Q: The target is ubiquinol-cytochrome C reductase from the Klebsiella/Raoultella group.

Target sequence: MSLYNDLVRHEFGKGATVDELEGIQNRMDEAVSDLLLGISAIGSLMFWATDNDNYTEETAKGDMRKIGAMLGTIGEVVLALNDTVANAGVCRSDCVKESKMRAGK

Starting minibinder: SKIRKKIKELFDLLMKIAGDPKEAIEIVAELYEKHKEELKGEEDVIEAIESLIELGELVKDPEIQEGILLAIINFLLVPPEVLEKIIETVRKIA

Predicted complex (target, then binder):
Amino acid sequence: MSLYNDLVRHEFGKGATVDELEGIQNRMDEAVSDLLLGISAIGSLMFWATDNDNYTEETAKGDMRKIGAMLGTIGEVVLALNDTVANAGVCRSDCVKESKMRAGK
Amino acid sequence: SKIRKKIKELFDLLMKIAGDPKEAIEIVAELYEKHKEELKGEEDVIEAIESLIELGELVKDPEIQEGILLAIINFLLVPPEVLEKIIETVRKIA
């Protein structure tokens, strides 16, 4: 139905270890950080590009619509990755609780 | 151009009123929602602005939040009437 729903993960396998889940979280956190830095840079570039007389208003509006389409897509990706990190975090917490219950006995 | 000056003016006014870029994004999001109907037909722009607002709520780094704010303001240029109305409102607050 949506790109977000196709990308977000709710399951990580019954045998997933704490280390594996942490690795997933770290890699996805890095991807989110990189994409957000890129979006921030695009905002700055759009601002300064409009100060150039050779970059016409007509061209700028066309580019903004194209960038807008890309940012809509990137937004869904970032939200799915961020929610997958949260879901992996819940799974990791459950793994830690089960390990403590066995050890504490 | 006067359009470029309006982007800088709105950014500067929002940062002055809000004190930080997260609050500035919240203010522009509220004003955008008030005027959203005027963006009818610019669906890629609407999607971009709404995605950027949601991402601004997730972000904790103020430098990234500033870039997101600039991007939101730039997208308001596509229908400059909304930008002008938002600037007028923010001027009254400042």
């Amino acid at each position: 139905m949506s790109l977000y729903n196709d990308l977000v993960r709710h399951e990580f396998g019954k045998g997933a270890t704490v280390d594996e889940l942490e690795g997933i979280q770290n890699r996805m956190d890095e991807a989110v950080s990189d994409l957000l830095l890129g979006i921030s840079a695009i905002g700055s570039l759009m601002f300064w590009a409009t100060d150039n007389d050779n970059y016409t208003e007509e061209t700028a509006k066309g580019d903004m619509r194209k960038i807008g389409a890309m940012l809509g897509t990137i937004g869904e990706v970032v939200l799915a990755l961020n929610d997958t990190v949260a879901n992996a975090g819940v799974c990791r917490s459950d793994c830690v609780k089960e390990s403590k219950m066995r050890a504490g006995k | 151009s006067k359009i470029r000056k309006k982007i800088k003016e709105l950014f500067d006014l929002l940062m002055k009123i809000a004190g930080d870029p997260k609050e500035a994004i919240e203010i522009v999001a509220e004003l955008y929602e008030k005027h959203k109907e005027e963006l009818k037909g610019e669906e890629d722009v609407i999607e971009a602005i709404e995605s950027l607002i949601e991402l601004g709520e997730l972000v904790k780094d103020p430098e990234i939040q500033e870039g997101i704010l600039l991007a939101i303001i730039n997208f308001l240029l596509v229908p400059p009437e909304v930008l002008e109305k938002i600037i007028e409102t923010v001027r009254k607050i400042a």

A: All structures and binding outcomes here are predictions from computer-built interfaces, not measurements.

Q: What does Phe11→Tyr do? The binder's Phe11, in helix 1, has no steady contact with the target.

A: The modelled interface improves, and this becomes the working design. Tyr11 finds no steady partner either, although binder Leu58 now rests against target Asn82. The local contacts don't explain the gain.

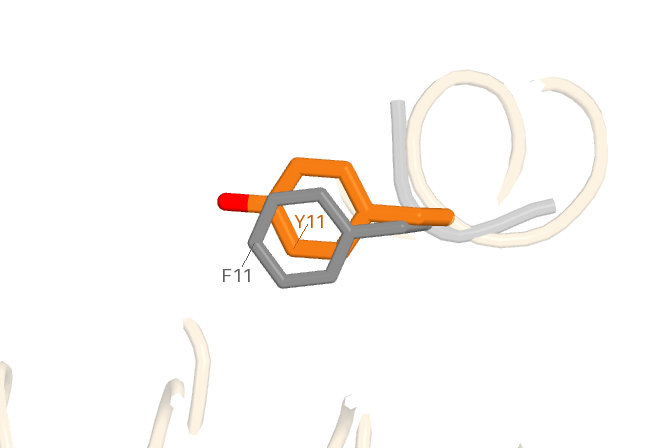
Phe11→Tyr is shown with the old side chain gray and the new one orange; target residues, blue in close-ups, are too distant to appear here. The close-ups each come from a single predicted structure, whose polar contacts are dashed; only those that persist from model to model count as bonds in the text.

Q: How about Ile3→Val, Glu42→Asp and Leu70→Ile? Ile3 in helix 1 touches target Thr50 and Glu57, loop residue Glu42 forms a salt bridge with target Arg65, and Leu70 in helix 4 meets target Phe47.

A: The modelled interface deteriorates sharply, leaving no reliable placement for the binder. Shorter or differently branched side chains may miss their partners, but no single swap can be blamed.

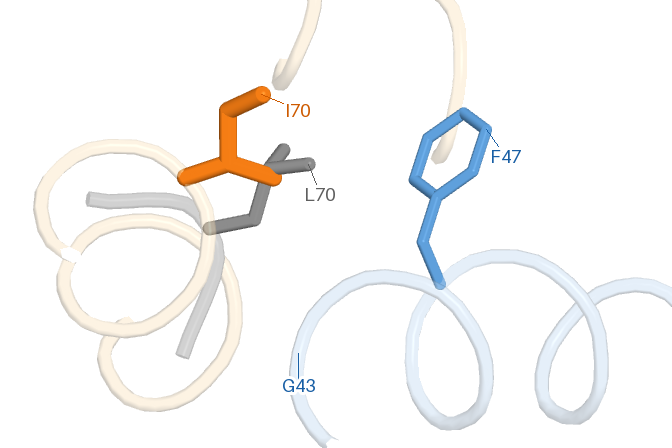
Leu70→Ile is shown beside target Gly43 and Phe47.

Q: And Ile68→His alone? This helix 4 isoleucine only grazes target Ile39 and Ser40.

A: There is a large deterioration, with no dependable model of the complex. A polar ring probably fits poorly where isoleucine supplies hydrophobic packing, perhaps within the binder itself.

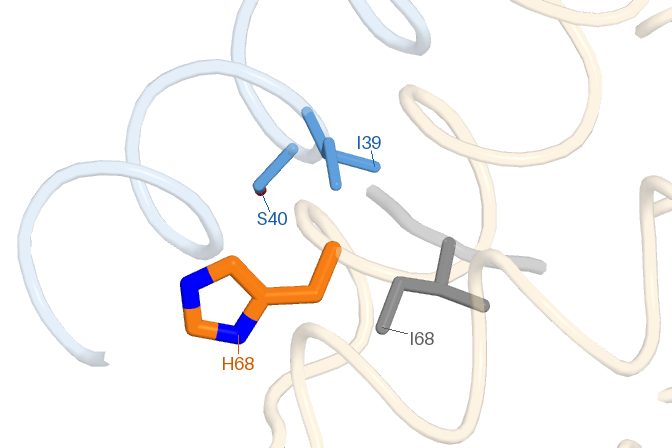
Ile68→His is laid onto the earlier design's pose, near target Ile39 and Ser40.

Q: Binder Glu54, in helix 3, lies against target Leu79. What happens with Glu54→Met?

A: The modelled interface deteriorates. Methionine touches target Gly75 as well as Leu79, but binder Asp44 leaves target Ala69, and binder Leu58 leaves target Asn82. The extra local packing may come at the cost of shifting the helix.

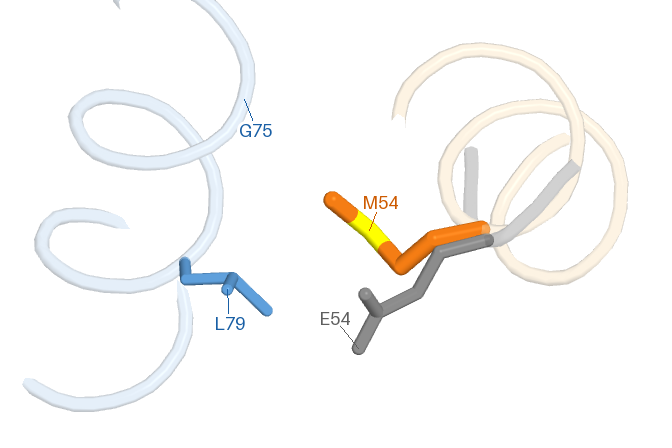
Glu54→Met appears with target Gly75 and Leu79.

Q: What about Glu42→Gln, Glu54→Asp and Leu70→Phe, where the old residues contact target Arg65, Leu79 and Phe47 respectively?

A: Together they make the modelled interface much worse, and the binder's position becomes uncertain. Losing the charge that pairs with target Arg65 could contribute, as could crowding at target Phe47.

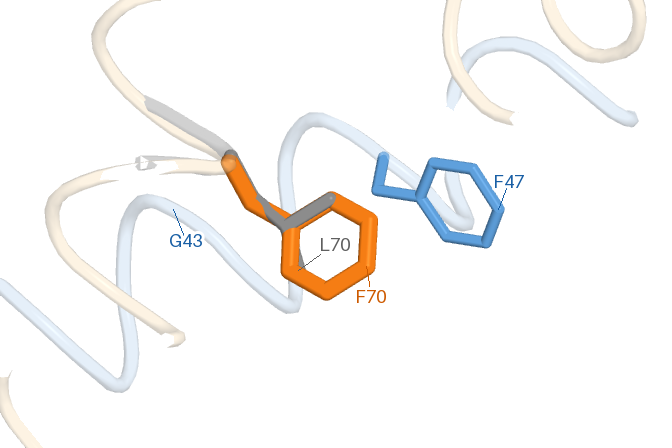
Leu70→Phe is drawn next to target Gly43 and Phe47.

Q: Binder Asp44, in helix 3, touches target Ala69. How does Asp44→Asn fare?

A: It improves the modelled interface and joins the working design. Asn44 keeps that contact and adds a hydrogen bond to the backbone of target Arg65. The likely reason is that an amide can donate a hydrogen bond to a backbone carbonyl, which charged aspartate cannot.

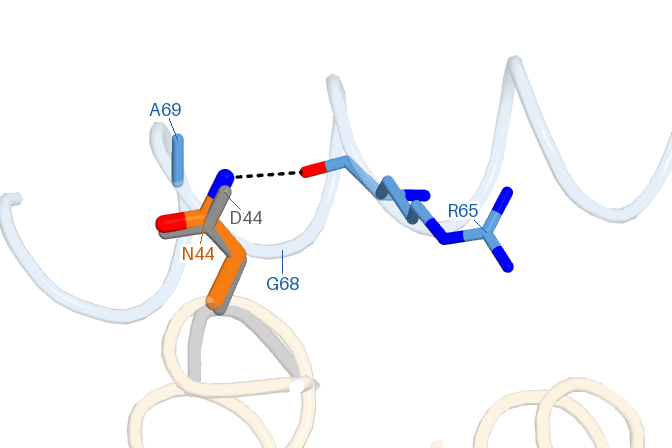
Asp44→Asn is shown with target Arg65, Gly68 and Ala69.

Q: What of Leu58→Ile, Leu70→Lys and Ala71→Gly? Leu58 in helix 3 meets target Asn82; in helix 4, Leu70 meets target Phe47 and Ala71 brushes target Gly43 and Met46.

A: The modelled interface improves, and all three are carried forward. Ile58 and Gly71 keep the same partners, while Lys70 lies against target Ser44 and Phe47, plausibly using its hydrocarbon stem. Binder Arg4 gains a hydrogen bond to the backbone of target Tyr55, and binder Lys8 and Tyr11 reach target Trp48 and Phe47 respectively, though helix 1 loses some other packing. The credit belongs to the combination.

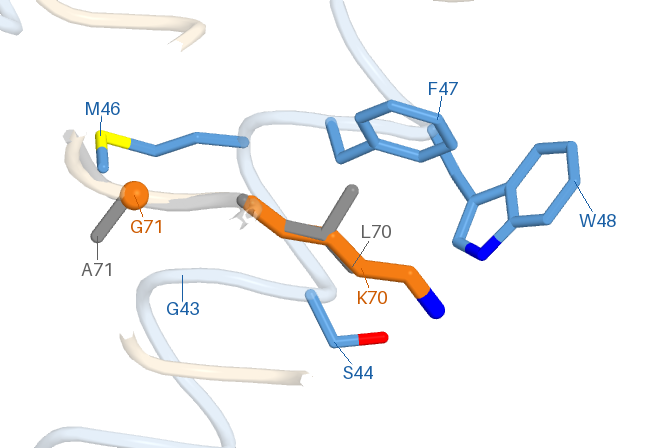
Leu70→Lys and Ala71→Gly appear with target Gly43, Ser44, Met46, Phe47 and Trp48.

Q: Now take Leu55→Ile, Ile58→Leu and Phe75→Leu. In helix 3, Leu55 contacts target Leu36, Gly75, Val78 and Leu79, and Ile58 contacts target Asn82. Phe75 in helix 4 sits among target Met46, Met64, Ile67, Gly68 and Leu71.

A: This design's modelled interface deteriorates. Of those target partners, Ile55 keeps only Gly75 and Val78, Leu75 keeps only Met46, and Leu58 hardly reaches Asn82. Leucine probably cannot span the hydrophobic patch that the aromatic ring covers, though the other swaps may also cost something.

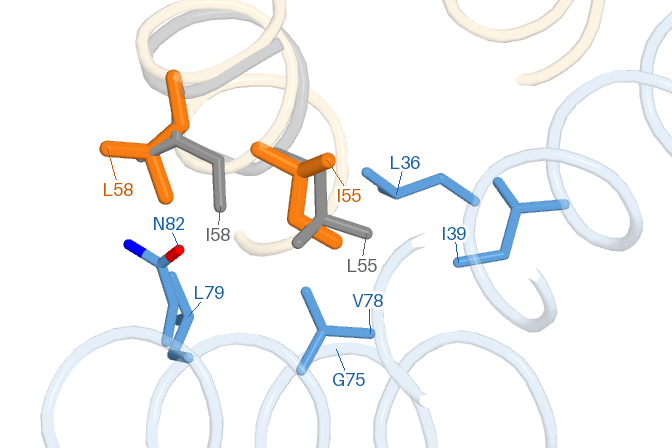
Leu55→Ile and Ile58→Leu are drawn among target Leu36, Ile39, Gly75, Val78, Leu79 and Asn82.

Q: What if the only swap is Ile58→Val, at the contact with target Asn82?

A: The modelled interface deteriorates. Valine has no steady target contact, suggesting that one carbon less leaves it too short.

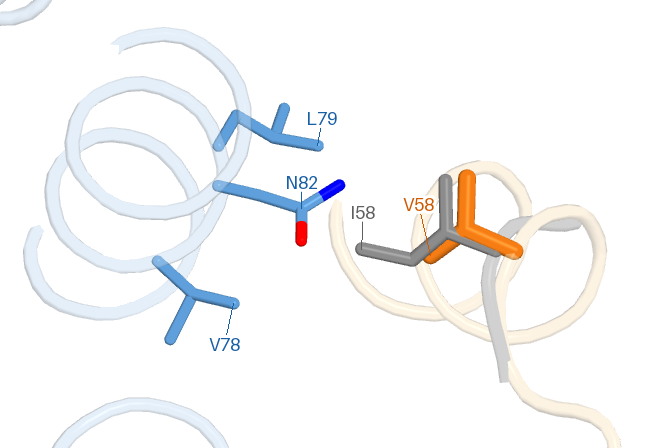
Ile58→Val is shown near target Val78, Leu79 and Asn82.

Q: How do Lys5→Arg, Gly67→Asn and Lys70→His turn out? Lys5 in helix 1 has no steady target partner, Gly67 in helix 4 skims target Ser40, Gly43 and Ser44, and Lys70 rests on target Ser44 and Phe47.

A: The modelled interface deteriorates badly, and no convincing arrangement emerges. There may be too little room for asparagine where glycine faces the target helix, but that swap isn't isolated.

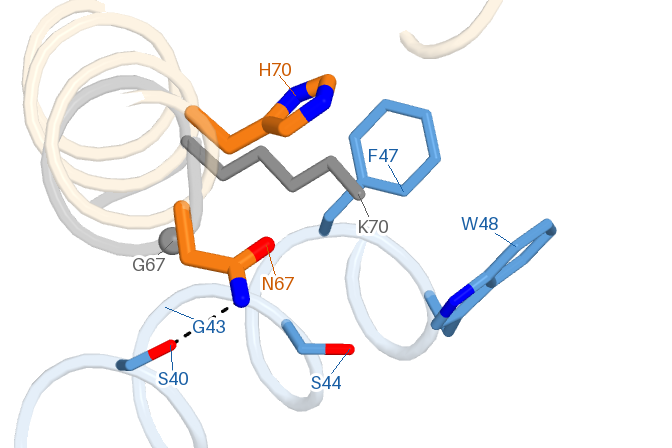
Gly67→Asn and Lys70→His appear with target Ser40, Gly43, Ser44, Phe47 and Trp48.

Q: Binder Arg4, in helix 1, hydrogen-bonds to the backbone of target Thr50, Asn52 and Tyr55 and forms a salt bridge with target Asp53. What does Arg4→Gln do?

A: The modelled interface holds about level, so the working design keeps arginine. Gln4 hydrogen-bonds to target Thr50 and the backbone of target Phe47, and binder Ser1 bonds to that threonine's backbone. These may offset the losses, which include binder Lys8's salt bridge with target Asp51.

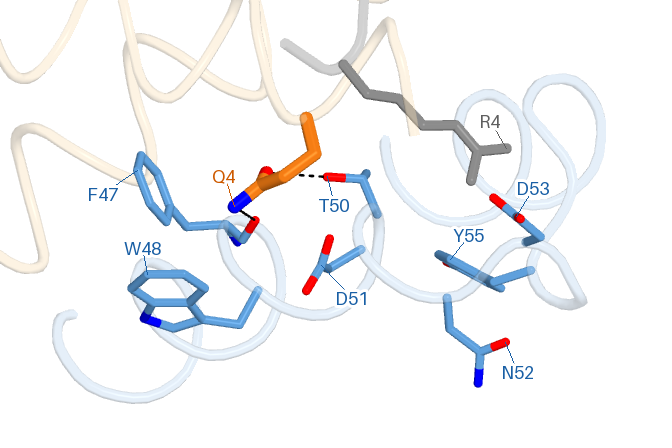
Arg4→Gln is drawn with target Phe47, Thr50, Asp51, Asn52, Asp53 and Tyr55.

Q: And Asn44→Phe, Glu47→His and Glu63→Arg? Asn44 bonds to target Arg65's backbone, while Glu47 in helix 3 and Glu63 in helix 4 lightly touch target Gly72 and Ser40 respectively.

A: A steep deterioration follows, and the binder cannot be placed reliably. Phenylalanine cannot supply asparagine's hydrogen bond, and replacing both acids may do further harm.

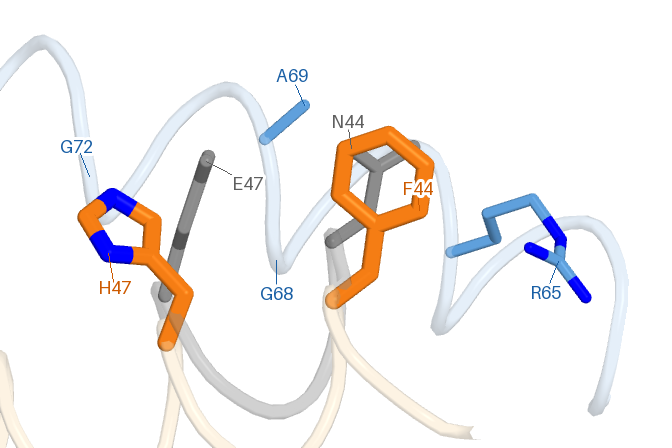
Asn44→Phe and Glu47→His are shown beside target Arg65, Gly68, Ala69 and Gly72.

Q: What about Ile3→Leu, Lys70→Glu and Pro80→Lys? Ile3 grazes target Glu57, Lys70 meets target Ser44 and Phe47, and Pro80 in helix 5 just reaches target Lys61.

A: The modelled interface deteriorates. Glu70 adds a hydrogen bond to target Ser44, Leu3 settles against target Glu57, and Lys80 brushes that same glutamate. However, binder Lys8 loses its packing with target Phe47, Trp48 and Asp51, which may outweigh those gains.

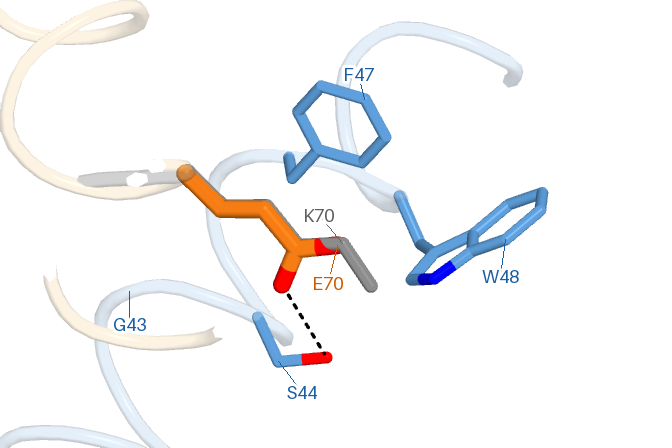
Lys70→Glu appears next to target Gly43, Ser44, Phe47 and Trp48.

Q: Consider Lys8→Tyr, Gly67→Ser and Leu77→Tyr. Lys8 lies on target Phe47 and Trp48 and pairs with target Asp51, Gly67 skims the target around Ser40, and Leu77 in helix 4 touches target Met64.

A: The modelled interface deteriorates greatly, even though Ser67 and Tyr77 hydrogen-bond to target Ser40 and Glu57 respectively. Tyr8 retains only target Phe47, and binder Glu54 and Leu55 lose target Leu79. The added bulk may push helix 3 out of position.

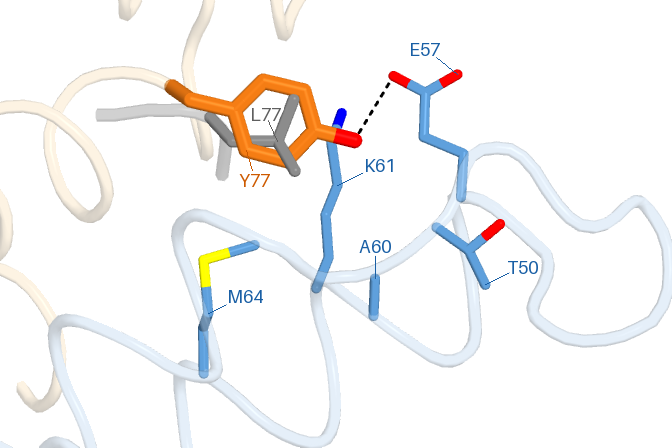
Leu77→Tyr is drawn with target Thr50, Glu57, Ala60, Lys61 and Met64.

Q: What comes of Arg4→Tyr, Glu54→Arg and Gly67→Ala? Arg4 engages the target loop around Asp53, Glu54 touches target Leu79, and Gly67 faces target Gly43.

A: The modelled interface is far poorer, with no trustworthy binding geometry. Tyrosine cannot reproduce arginine's salt bridge, but the charge reversal at binder position 54 or the added methyl at 67 could also be responsible.

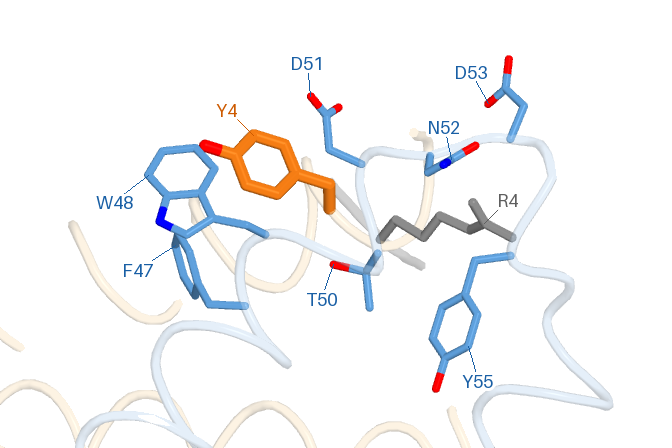
Arg4→Tyr is shown with target Phe47, Thr50, Asp51, Asn52, Asp53 and Tyr55.

Q: How about Glu42→Asn, Asn44→Asp and Val78→Leu? Glu42 and Asn44 both engage target Arg65, and binder Val78 in helix 4 contacts target Lys61 and Met64.

A: The modelled interface deteriorates severely. Asp44 takes over the salt bridge but lacks the backbone hydrogen bond, Asn42 scarcely reaches the arginine, and Leu78 keeps the same partners. Binder Ser51 and Asn74 also lose hydrogen bonds. Relocating the charge apparently doesn't preserve the fit, though the larger leucine may contribute.

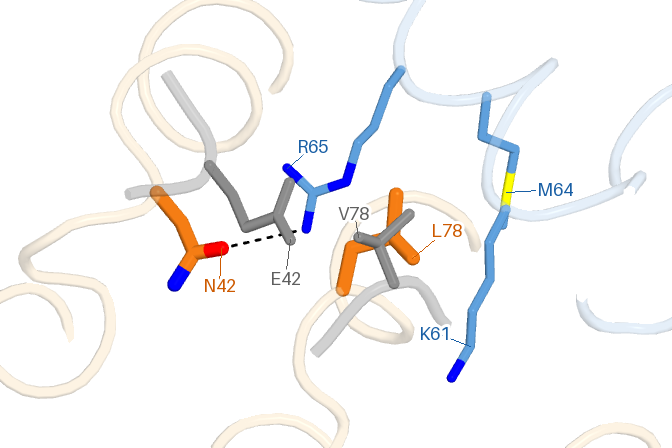
Val78→Leu and Glu42→Asn appear near target Lys61, Met64 and Arg65.

Q: What happens with Ala48→Gly, Asn74→Ala and Val90→Ala? Ala48 in helix 3 sits against target Gly68. Asn74 in helix 4 touches target Met46, Phe47 and Met64 and hydrogen-bonds to target Thr50. Val90 in helix 5 has no steady target contact.

A: The modelled interface improves, making this the working design. Gly48 only grazes target Gly68 and Leu71, Ala74 keeps just target Met46, and Ala90 still has no partner. Yet binder Glu47 and Ser51 now nestle against target Gly72 and Leu71 respectively. Smaller side chains may let the helices settle closer, although no swap can be credited alone.

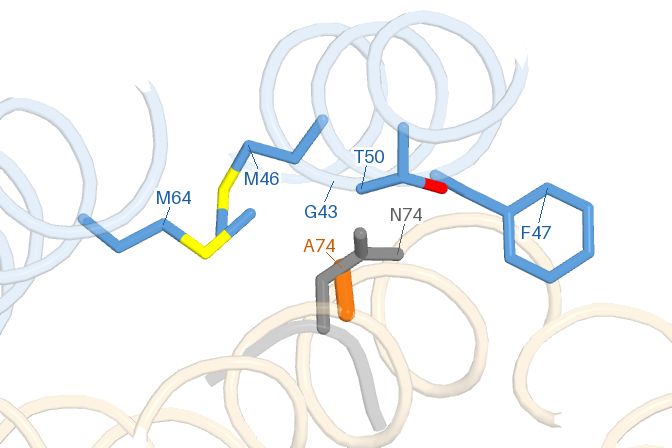
Asn74→Ala is drawn among target Gly43, Met46, Phe47, Thr50 and Met64.

Q: And Ile3→Met, Ile7→Gln and Lys8→Gln, all in helix 1? Ile3 grazes target Glu57, Ile7 rests on target Phe47 and Thr50, and Lys8 on that same phenylalanine.

A: The modelled interface is essentially unchanged, and the swaps aren't kept. Met3 and Gln8 preserve the old contacts, Gln7 loosens its hold, and binder Arg4 loses some hydrogen bonds. New packing of binder Ile73 against target Phe47 and binder Leu77 against target Lys61 may compensate.

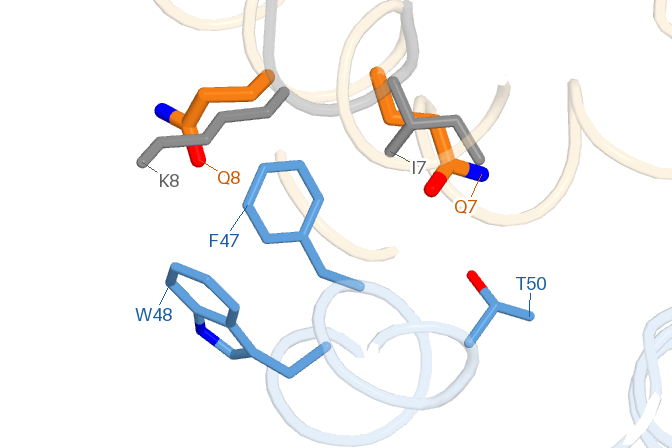
Lys8→Gln and Ile7→Gln are shown with target Phe47, Trp48 and Thr50.

Q: What does Ile7→Gln do by itself, at that contact with target Phe47 and Thr50?

A: It leaves the modelled interface about the same, so isoleucine stays. Glutamine touches both partners only lightly, and binder Arg4 loses its bonds to target Asn52 and Tyr55. Binder Ile73 and Leu77 pick up target Phe47 and Ala60 respectively, suggesting that this edge can rearrange at little cost.

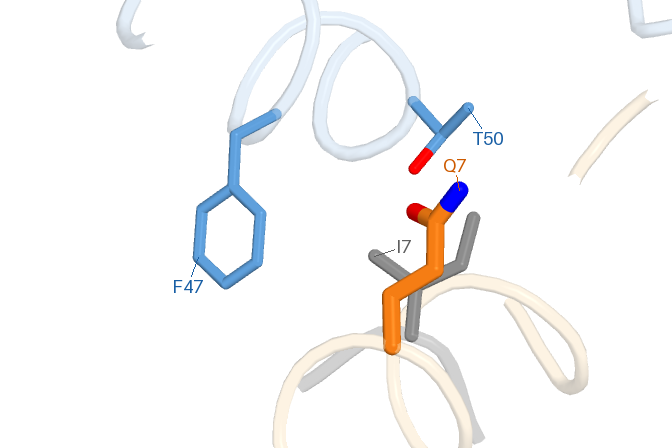
Ile7→Gln appears beside target Phe47 and Thr50.

Q: Which design comes out best overall?

A: The one carrying Phe11→Tyr, Asp44→Asn, Ala48→Gly, Leu58→Ile, Leu70→Lys, Ala71→Gly, Asn74→Ala and Val90→Ala. Its interface is confidently modelled and greatly improved over the start.

Final sequence: SKIRKKIKELYDLLMKIAGDPKEAIEIVAELYEKHKEELKGEENVIEGIESLIELGEIVKDPEIQEGILKGIIAFLLVPPEVLEKIIETARKIA

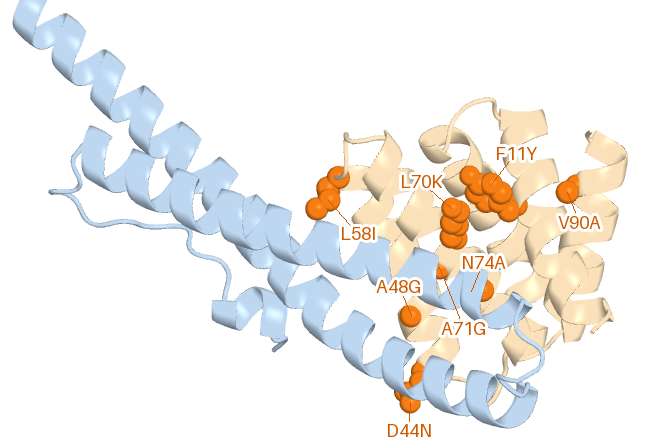
The whole final complex is shown with the target pale blue, the binder pale orange and side chains that differ from the start as orange spheres.

Q: So what does this target want from a binder?

A: The predictions favor a hydrophobic core, with an aromatic ring at binder position 75 spanning target Met46, Met64 and Leu71, and leucine at 55 reaching target Leu36, Val78 and Leu79. Both preferences rest on contacts and one combined design. Binder Ile58 reaches target Asn82 where valine falls short, and binder Ile7, Lys8, Tyr11 and Lys70 surround target Phe47, with glutamine tolerated at 7 and 8.

Around that core, they favor an acid at binder position 42 and an amide at 44, holding target Arg65 by side chain and backbone. Position 4 suits a hydrogen-bond donor, either arginine or glutamine, near target Thr50. Small residues appear preferable at binder positions 48, 67, 71 and 74, facing the glycine-bearing target helices, though that evidence comes from grouped swaps.

The predictions argue against histidine at binder position 68, methionine at 54 and, less certainly, anything larger than glycine at 67. An added contact is not expected to help binding if it dislodges packing elsewhere.